The target is a bacterial DICT domain-containing protein.

Target sequence: MKNFSIFEYALEFSMNKDVENLGEIASVARQDFERHESFVCHTTTASVEYACLMIENALLLRTNRGGRVFAGFEKFSQLQPIIDRYLRIADVSESVYLFGQDDWQPPRHPNIRLINLKSDFKLSREWFVITQSSSLSCAFLAFDEAGKDSTMPEQIRYWAWKTNNPAAVGGLVNAVEGVIDWTLAA

Starting minibinder: NNIDAFDDLPKELIKKLLSGKLTDEEKFEEVKKALPGQSKKAIEAFLKFASTLGESFLKIFERN

A model of the two together, with the target as the first chain:
């Protein structure tokens, strides 16, 4: 389990799909999401946060009845500034699974499930928002490359991947469900 | 709980589980033999995850 990476698994889909490489960009825009079913880029923390916000807002603007949301953070304390948004997403979703290290306890919600990650899990170092419903299939994933390539600007530190391809999203959902089932069975 | 024991399984066993040459019962018995202290539920969840990831599951163990 500790060596599983959802980002590396997602990259296998990108090698077999039409995936647009946006290169190094300071900001992912709404039109990038609209123009490309799937894309990769190197980008900033602010851009990753905005990309996640775009998906989160799409969930809030739609009836996500029967919809499932899987969101990964390094630590649950990173939810503190955005927790009200996730509580609202949970109000309109069938289930919301939050992955992270247990350094802070979010408010309880009947549709939220917490999946605790150990600090030595690769998955605990990856950011993701994955959603699947009858009206929306989307995944955005980011890996922090800080310290891996000393030639990269410090403000561009994430390798990021996005897809709206339903088959790819389904594969990612199956993988994170496997992580959930594994964590609960042990 | 010895969940970490699954992470240390030999990659040759993982290749055998992914080969398509074993029944579900044979896969269970191979893992139970390697990790006799593990519960039926833990072994079944492990094998389900292996089936979900297929060849990508081997990457978890490639350093073993």

Nothing here is measured: structures and outcomes alike are computed predictions.

## Step 1: Phe6Tyr and Phe46Thr

With Phe6Tyr and Phe46Thr on the binder, predicted affinity falls far below that of the starting design, our first reference. Both phenylalanines rest against target Trp182, whereas the variant has no reliable placement on the target. Tyrosine adds a hydroxyl and threonine gives up a ring. Either could spoil the nonpolar cover around the tryptophan, and neither is kept.

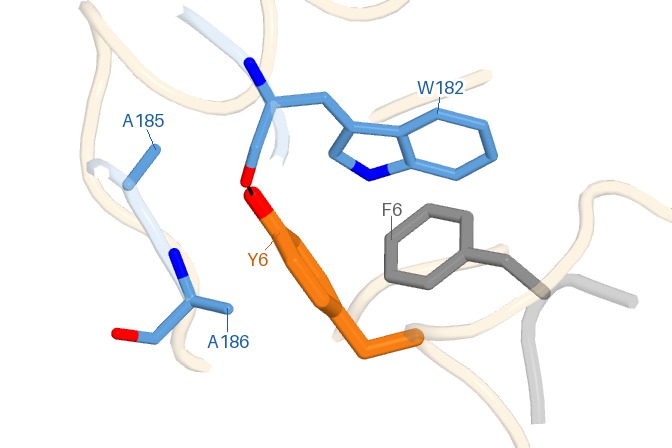
Phe6Tyr beside target Trp182, Ala185 and Ala186, with the old side chain gray, the new one orange and target residues blue. Here and below, any dashes link polar atoms that lie close in one sampled model; the discussion ignores those that don't recur across predictions.

## Step 2: Ile3Met and Phe46Asp

I'd call Ile3Met with Phe46Asp a heavy loser for predicted binding. In the reference, binder Ile3 touches target Trp182 and Ala186, and binder Phe46 also meets Trp182. The variant's contacts are uncertain. Burying aspartate's charge is probably costly, though methionine may share the blame.

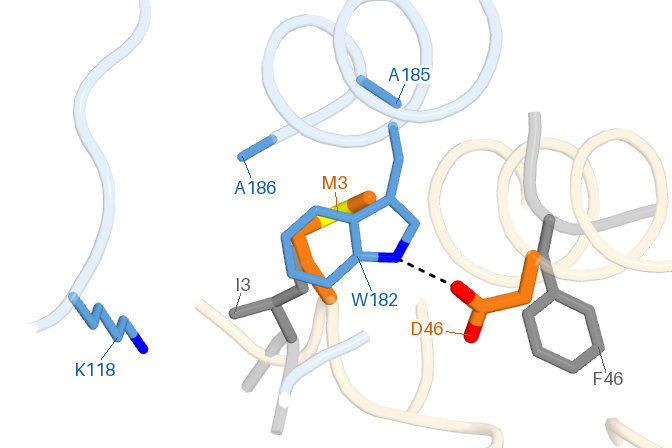
Ile3Met and Phe46Asp with target Lys118, Trp182, Ala185 and Ala186.

## Step 3: Leu53Tyr and Arg63Trp

Leu53Tyr and Arg63Trp leave the binder's modelled hold much looser than the reference's. Binder Leu53 nestles against target Phe4, Tyr9 and Ala175, while binder Arg63, in a loop, lies near the like charge of target Lys122. Removing that repulsion could help, yet no convincing complex emerges. Tyrosine may be too bulky for leucine's place.

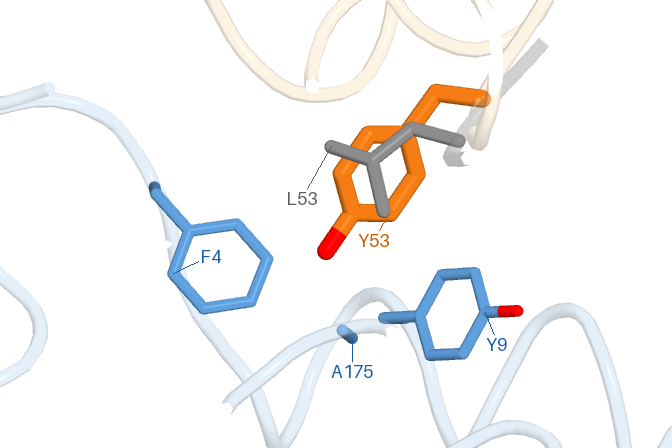
Leu53Tyr with target Phe4, Tyr9 and Ala175.

## Step 4: Phe6Glu and Ala45Ile

Once Phe6Glu and Ala45Ile are made, the binder is expected to grip far more loosely. Binder Ala45 only grazes target Asp181, Trp182 and Ala185, so a larger residue might fit there. Glutamate, however, replaces a ring against target Trp182 with a charge. The resulting pose is unreliable, and the swaps cannot be judged separately.

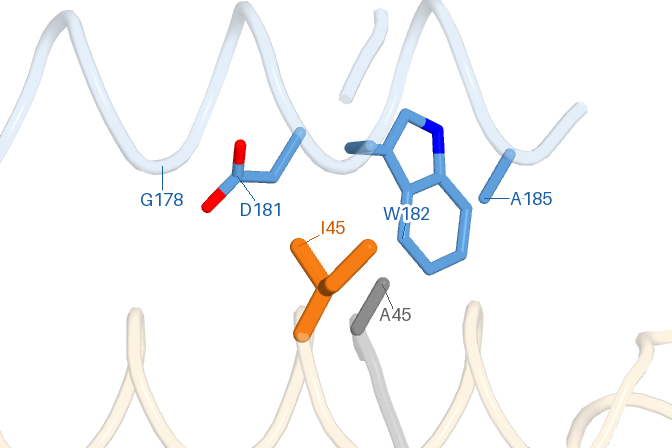
Ala45Ile with target Gly178, Asp181, Trp182 and Ala185.

## Step 5: Phe49Val and Thr52Asp

With Phe49Val and Thr52Asp, computed affinity drops sharply. From the binder's fourth helix, Phe49 spans target Met1, Phe4, Ala175, Gly178 and Val179, and binder Thr52 touches target Asn174. The variant cannot be placed with confidence. Valine probably lacks the ring's reach, and aspartate may add a cost for shedding water.

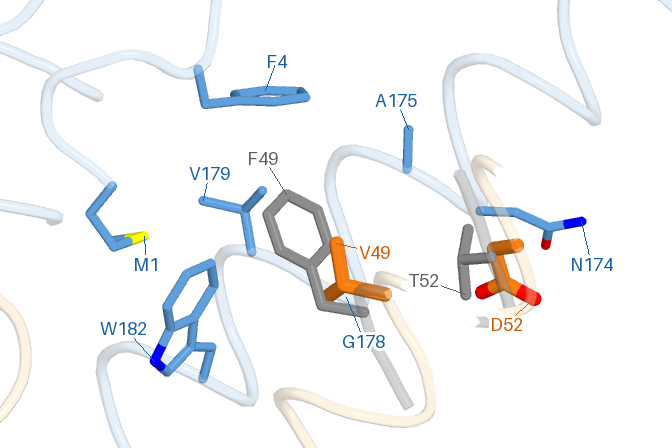
Phe49Val and Thr52Asp with target residues including Met1, Phe4, Asn174 and Gly178.

## Step 6: Asp7Trp and Lys41Tyr

I'd judge Asp7Trp with Lys41Tyr a big loser for modelled binding. Binder Asp7 lies against target Met1 and Lys2 and hydrogen-bonds to the Met1 backbone, while binder Lys41 touches target Ala185. Tryptophan's side chain cannot accept a hydrogen bond as aspartate's does. That may explain the loss, but there is no dependable structure to check.

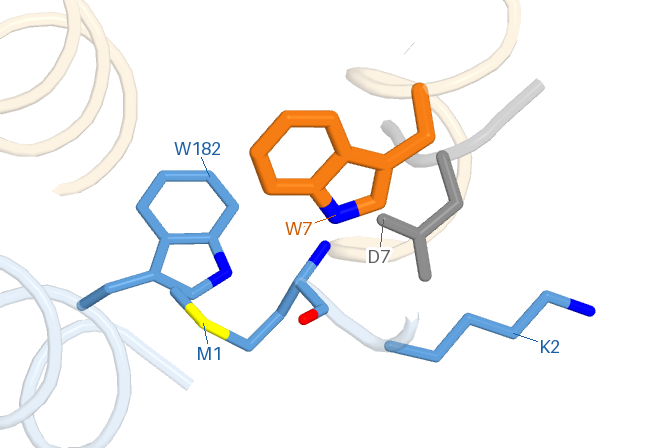
Asp7Trp with target Met1, Lys2 and Trp182.

## Step 7: Phe46Gly and Ile60Ser

Phe46Gly and Ile60Ser leave the predicted hold far looser. Binder Ile60, in the fifth helix, sits against target Asn3 and Phe4, with a backbone hydrogen bond to Asn3. Serine offers less nonpolar surface, while glycine removes the ring facing target Trp182 and may weaken the binder's helix. How the variant would sit is unclear.

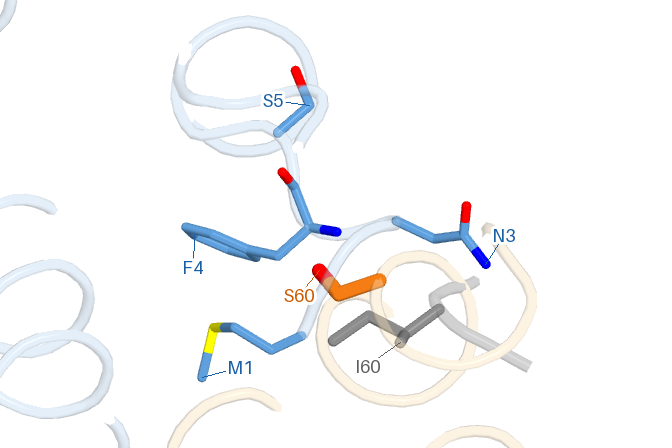
Ile60Ser, laid onto the reference's pose, with target Met1, Asn3, Phe4 and Ser5.

## Step 8: Ala42Val and Ala45Val

Once Ala42Val and Ala45Val are made, the binder is predicted to grip more tightly, and this variant becomes the reference. Both alanines, in the fourth helix, scarcely reach the target. Binder Val42 now presses on target Trp182 and Ala185, and binder Val45 meets those residues and target Asp181. The added methyl groups plausibly fill spare room, though the credit belongs to the pair. Elsewhere, binder Phe46, Phe57 and Ile60 gain contact with target Met1, while binder Phe49 loses target Val179.

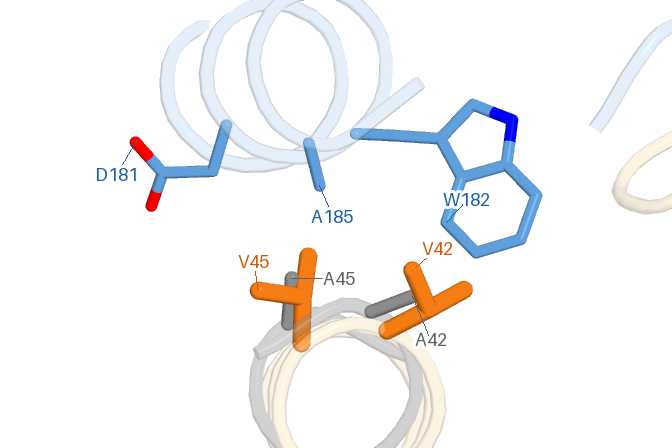
Ala42Val and Ala45Val with target Asp181, Trp182 and Ala185.

## Step 9: Phe49Asn

With Phe49Asn, predicted affinity is greatly decreased relative to the new reference. The binder's ring covers target Met1, Phe4, Ala175 and Gly178, and without it no trustworthy pose appears. This lone swap shows that position 49 matters in itself. Glycine leaves a flat spot on a helix, which a broad ring probably covers better than asparagine or the earlier valine.

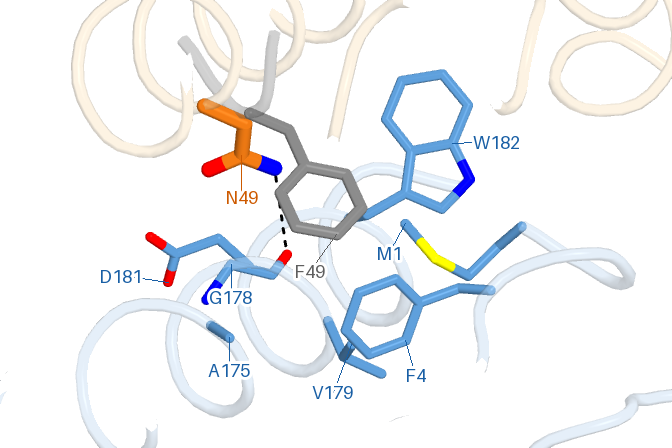
Phe49Asn with target residues including Met1, Phe4, Ala175 and Gly178.

## Step 10: Phe46Ile

I'd call Phe46Ile a loser by a wide margin for computed binding. Binder Phe46 contacts target Met1 and Trp182, and isoleucine's contacts cannot be assigned reliably. Since isoleucine is also nonpolar, hydrophobicity alone seems insufficient. The missing ring or the branch close to the backbone could be responsible.

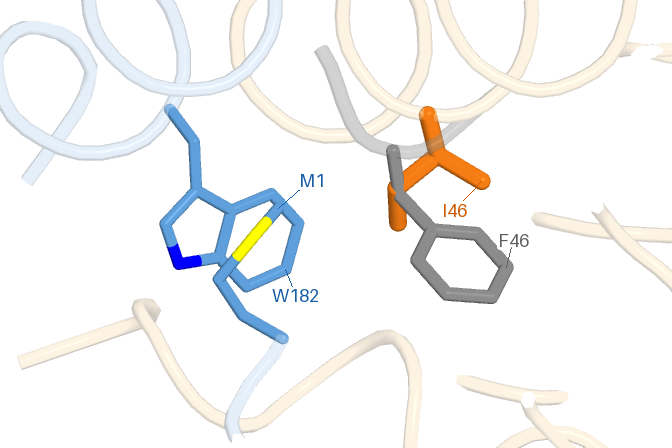
Phe46Ile with target Met1 and Trp182.

## Step 11: Phe46Leu

Phe46Leu leaves the expected hold much looser, again without a credible pose. Leucine suits helices and branches farther out, so branching near the backbone cannot explain both results. Target Met1 and Trp182 more likely need phenylalanine's size and flat face, a reading that also fits the threonine, aspartate and glycine variants.

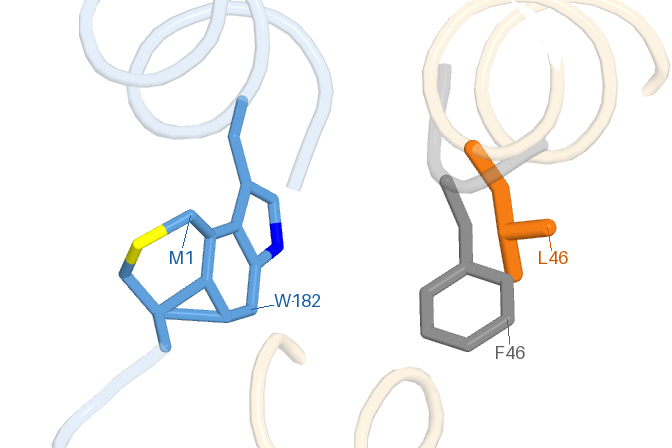
Phe46Leu with target Met1 and Trp182.

## Step 12: Ile3Lys

Once Ile3Lys is made, the modelled grip is far tighter, and lysine joins both valines in the reference. Ile3, in the binder's first helix, simply rests on target Trp182 and Ala186. Lys3 keeps the Trp182 contact and hydrogen-bonds to the backbone of target Trp182, Thr183 and Ala185. Binder Val42 also gains contact with target Ala186.

The target's last helix ends here, and such ends expose carbonyl oxygens that lack partners. Lysine's positive amino group probably caps them while its carbon chain preserves the packing.

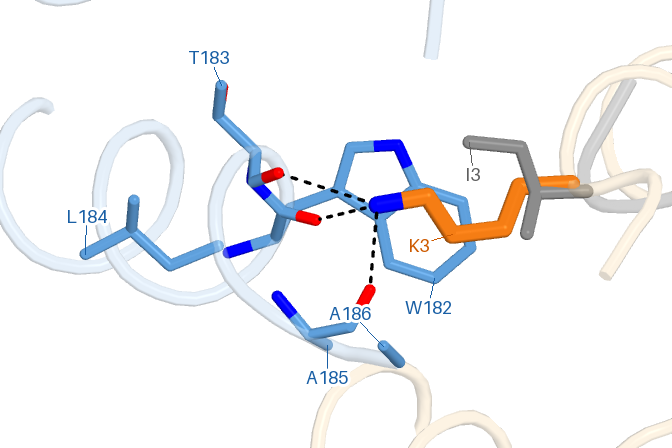
Ile3Lys with target Trp182 through Ala186.

## Step 13: Ser56Asn

With Ser56Asn, computed affinity roughly matches the reference's, so serine stays. Ser56, in the binder's fifth helix, touches target Tyr9, and asparagine reaches target Glu12 as well. An added contact between polar groups may only repay the cost of displacing their water.

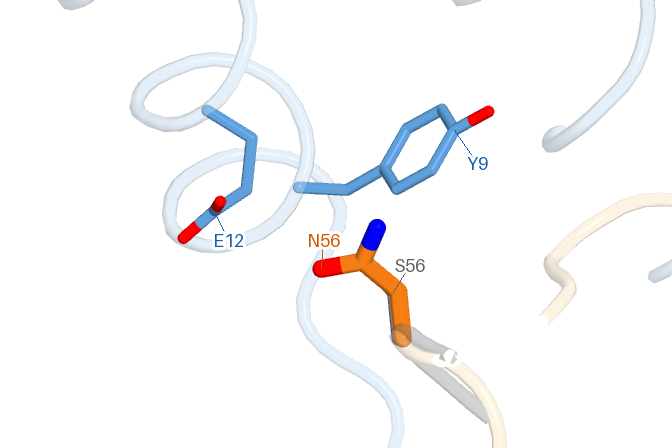
Ser56Asn with target Tyr9 and Glu12.

## Step 14: Asp7Gln and Ser39Met

I'd rate Asp7Gln with Ser39Met a major loser for predicted binding. In this reference, binder Asp7 hydrogen-bonds to the backbone of target Met1 and Lys2, while binder Ser39, in a loop, just brushes target Ala186. The variant's placement is doubtful. A short, negative side chain may suit the target's amino terminus better than glutamine or tryptophan, but neither swap is tested alone.

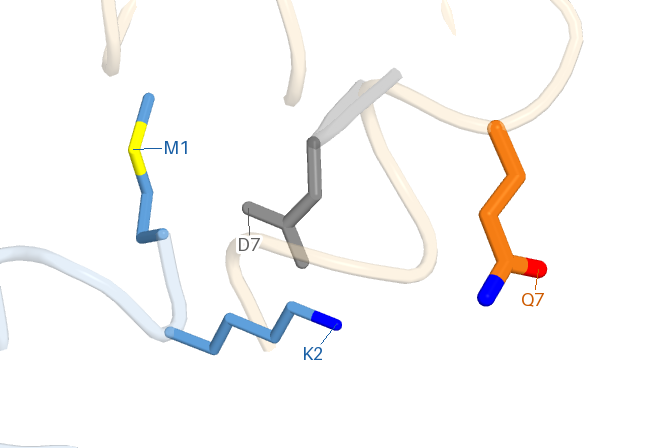
Asp7Gln, laid onto the reference's pose, with target Met1 and Lys2.

## Step 15: Leu53Glu

Leu53Glu leaves the computed hold far looser. Leucine fits against target Phe4, Tyr9 and Ala175, while the variant finds no clear seat. Glutamate would presumably bury a charge in this largely nonpolar patch. The earlier tyrosine variant, though it carries another swap, is also consistent with a preference for a medium-sized hydrocarbon side chain.

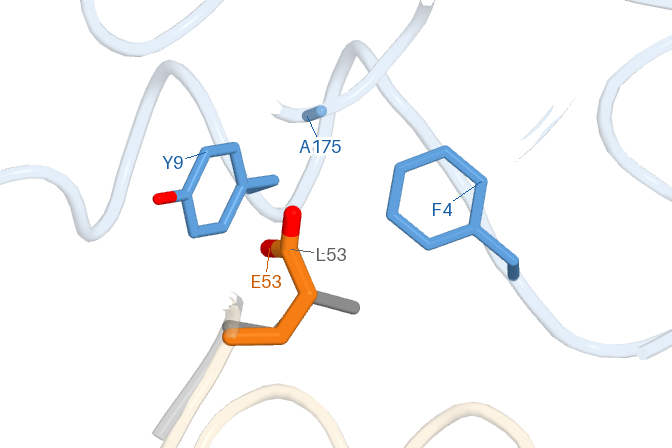
Leu53Glu, laid onto the reference's pose, with target Phe4, Tyr9 and Ala175.

## Step 16: Val42Phe

Once Val42Phe is made, the binder is expected to grip much more loosely, so valine stays. Phenylalanine still touches target Trp182, Ala185 and Ala186, and binder Phe49 and Phe57 even gain contact with Trp182. However, binder Lys3 loses its packing on target Trp182 and its hydrogen bonds to the Trp182 and Thr183 backbone. The larger ring seems to disturb the lysine cap, at a cost the extra packing does not repay.

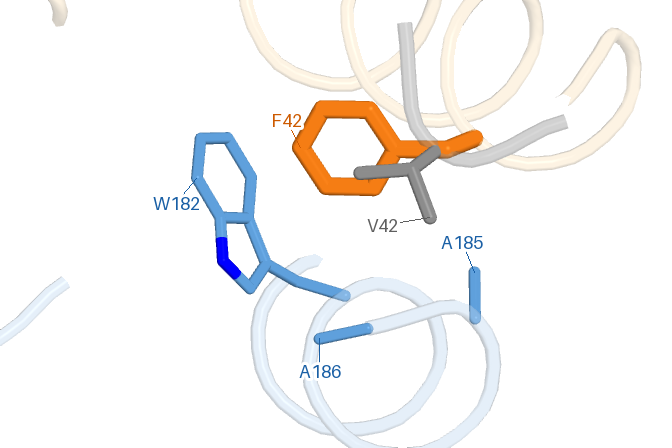
Val42Phe with target Trp182, Ala185 and Ala186.

## What this target wants

The best design carries Ile3Lys, Ala42Val and Ala45Val. It is predicted to bind far better than the start, with a confidently modelled interface.

Final sequence: NNKDAFDDLPKELIKKLLSGKLTDEEKFEEVKKALPGQSKKVIEVFLKFASTLGESFLKIFERN

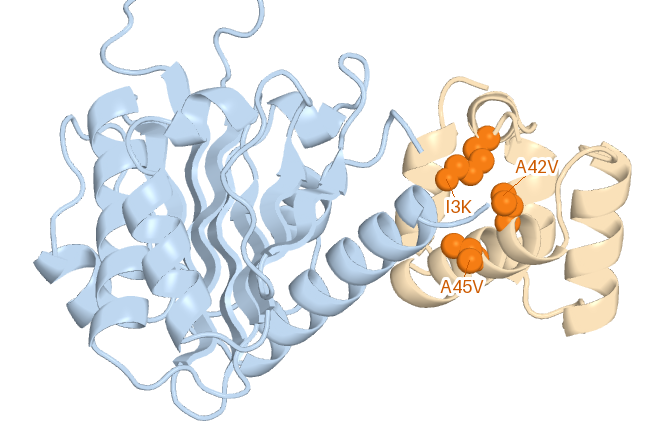
The final complex, with the target pale blue, the binder pale orange and side chains that differ from the start as orange spheres.

The predictions favor a closely fitted nonpolar core on the binder: Phe46 against target Met1 and Trp182, Phe49 across target Met1, Phe4, Ala175 and Gly178, and Leu53 against target Phe4, Tyr9 and Ala175. Near the end of the target's last helix, they favor lysine at binder position 3 to bond with the backbone, and compact valines at 42 and 45, supported as a pair.

Binder Phe6, Asp7 and Ile60 look worth keeping, although the evidence comes only from paired swaps, while position 56 accepts serine or asparagine. The predictions argue against aliphatic substitutes for the ring at 46, a small polar residue at 49, a negative charge at 53, and bulk at 42 that disrupts the hydrogen bonds of Lys3.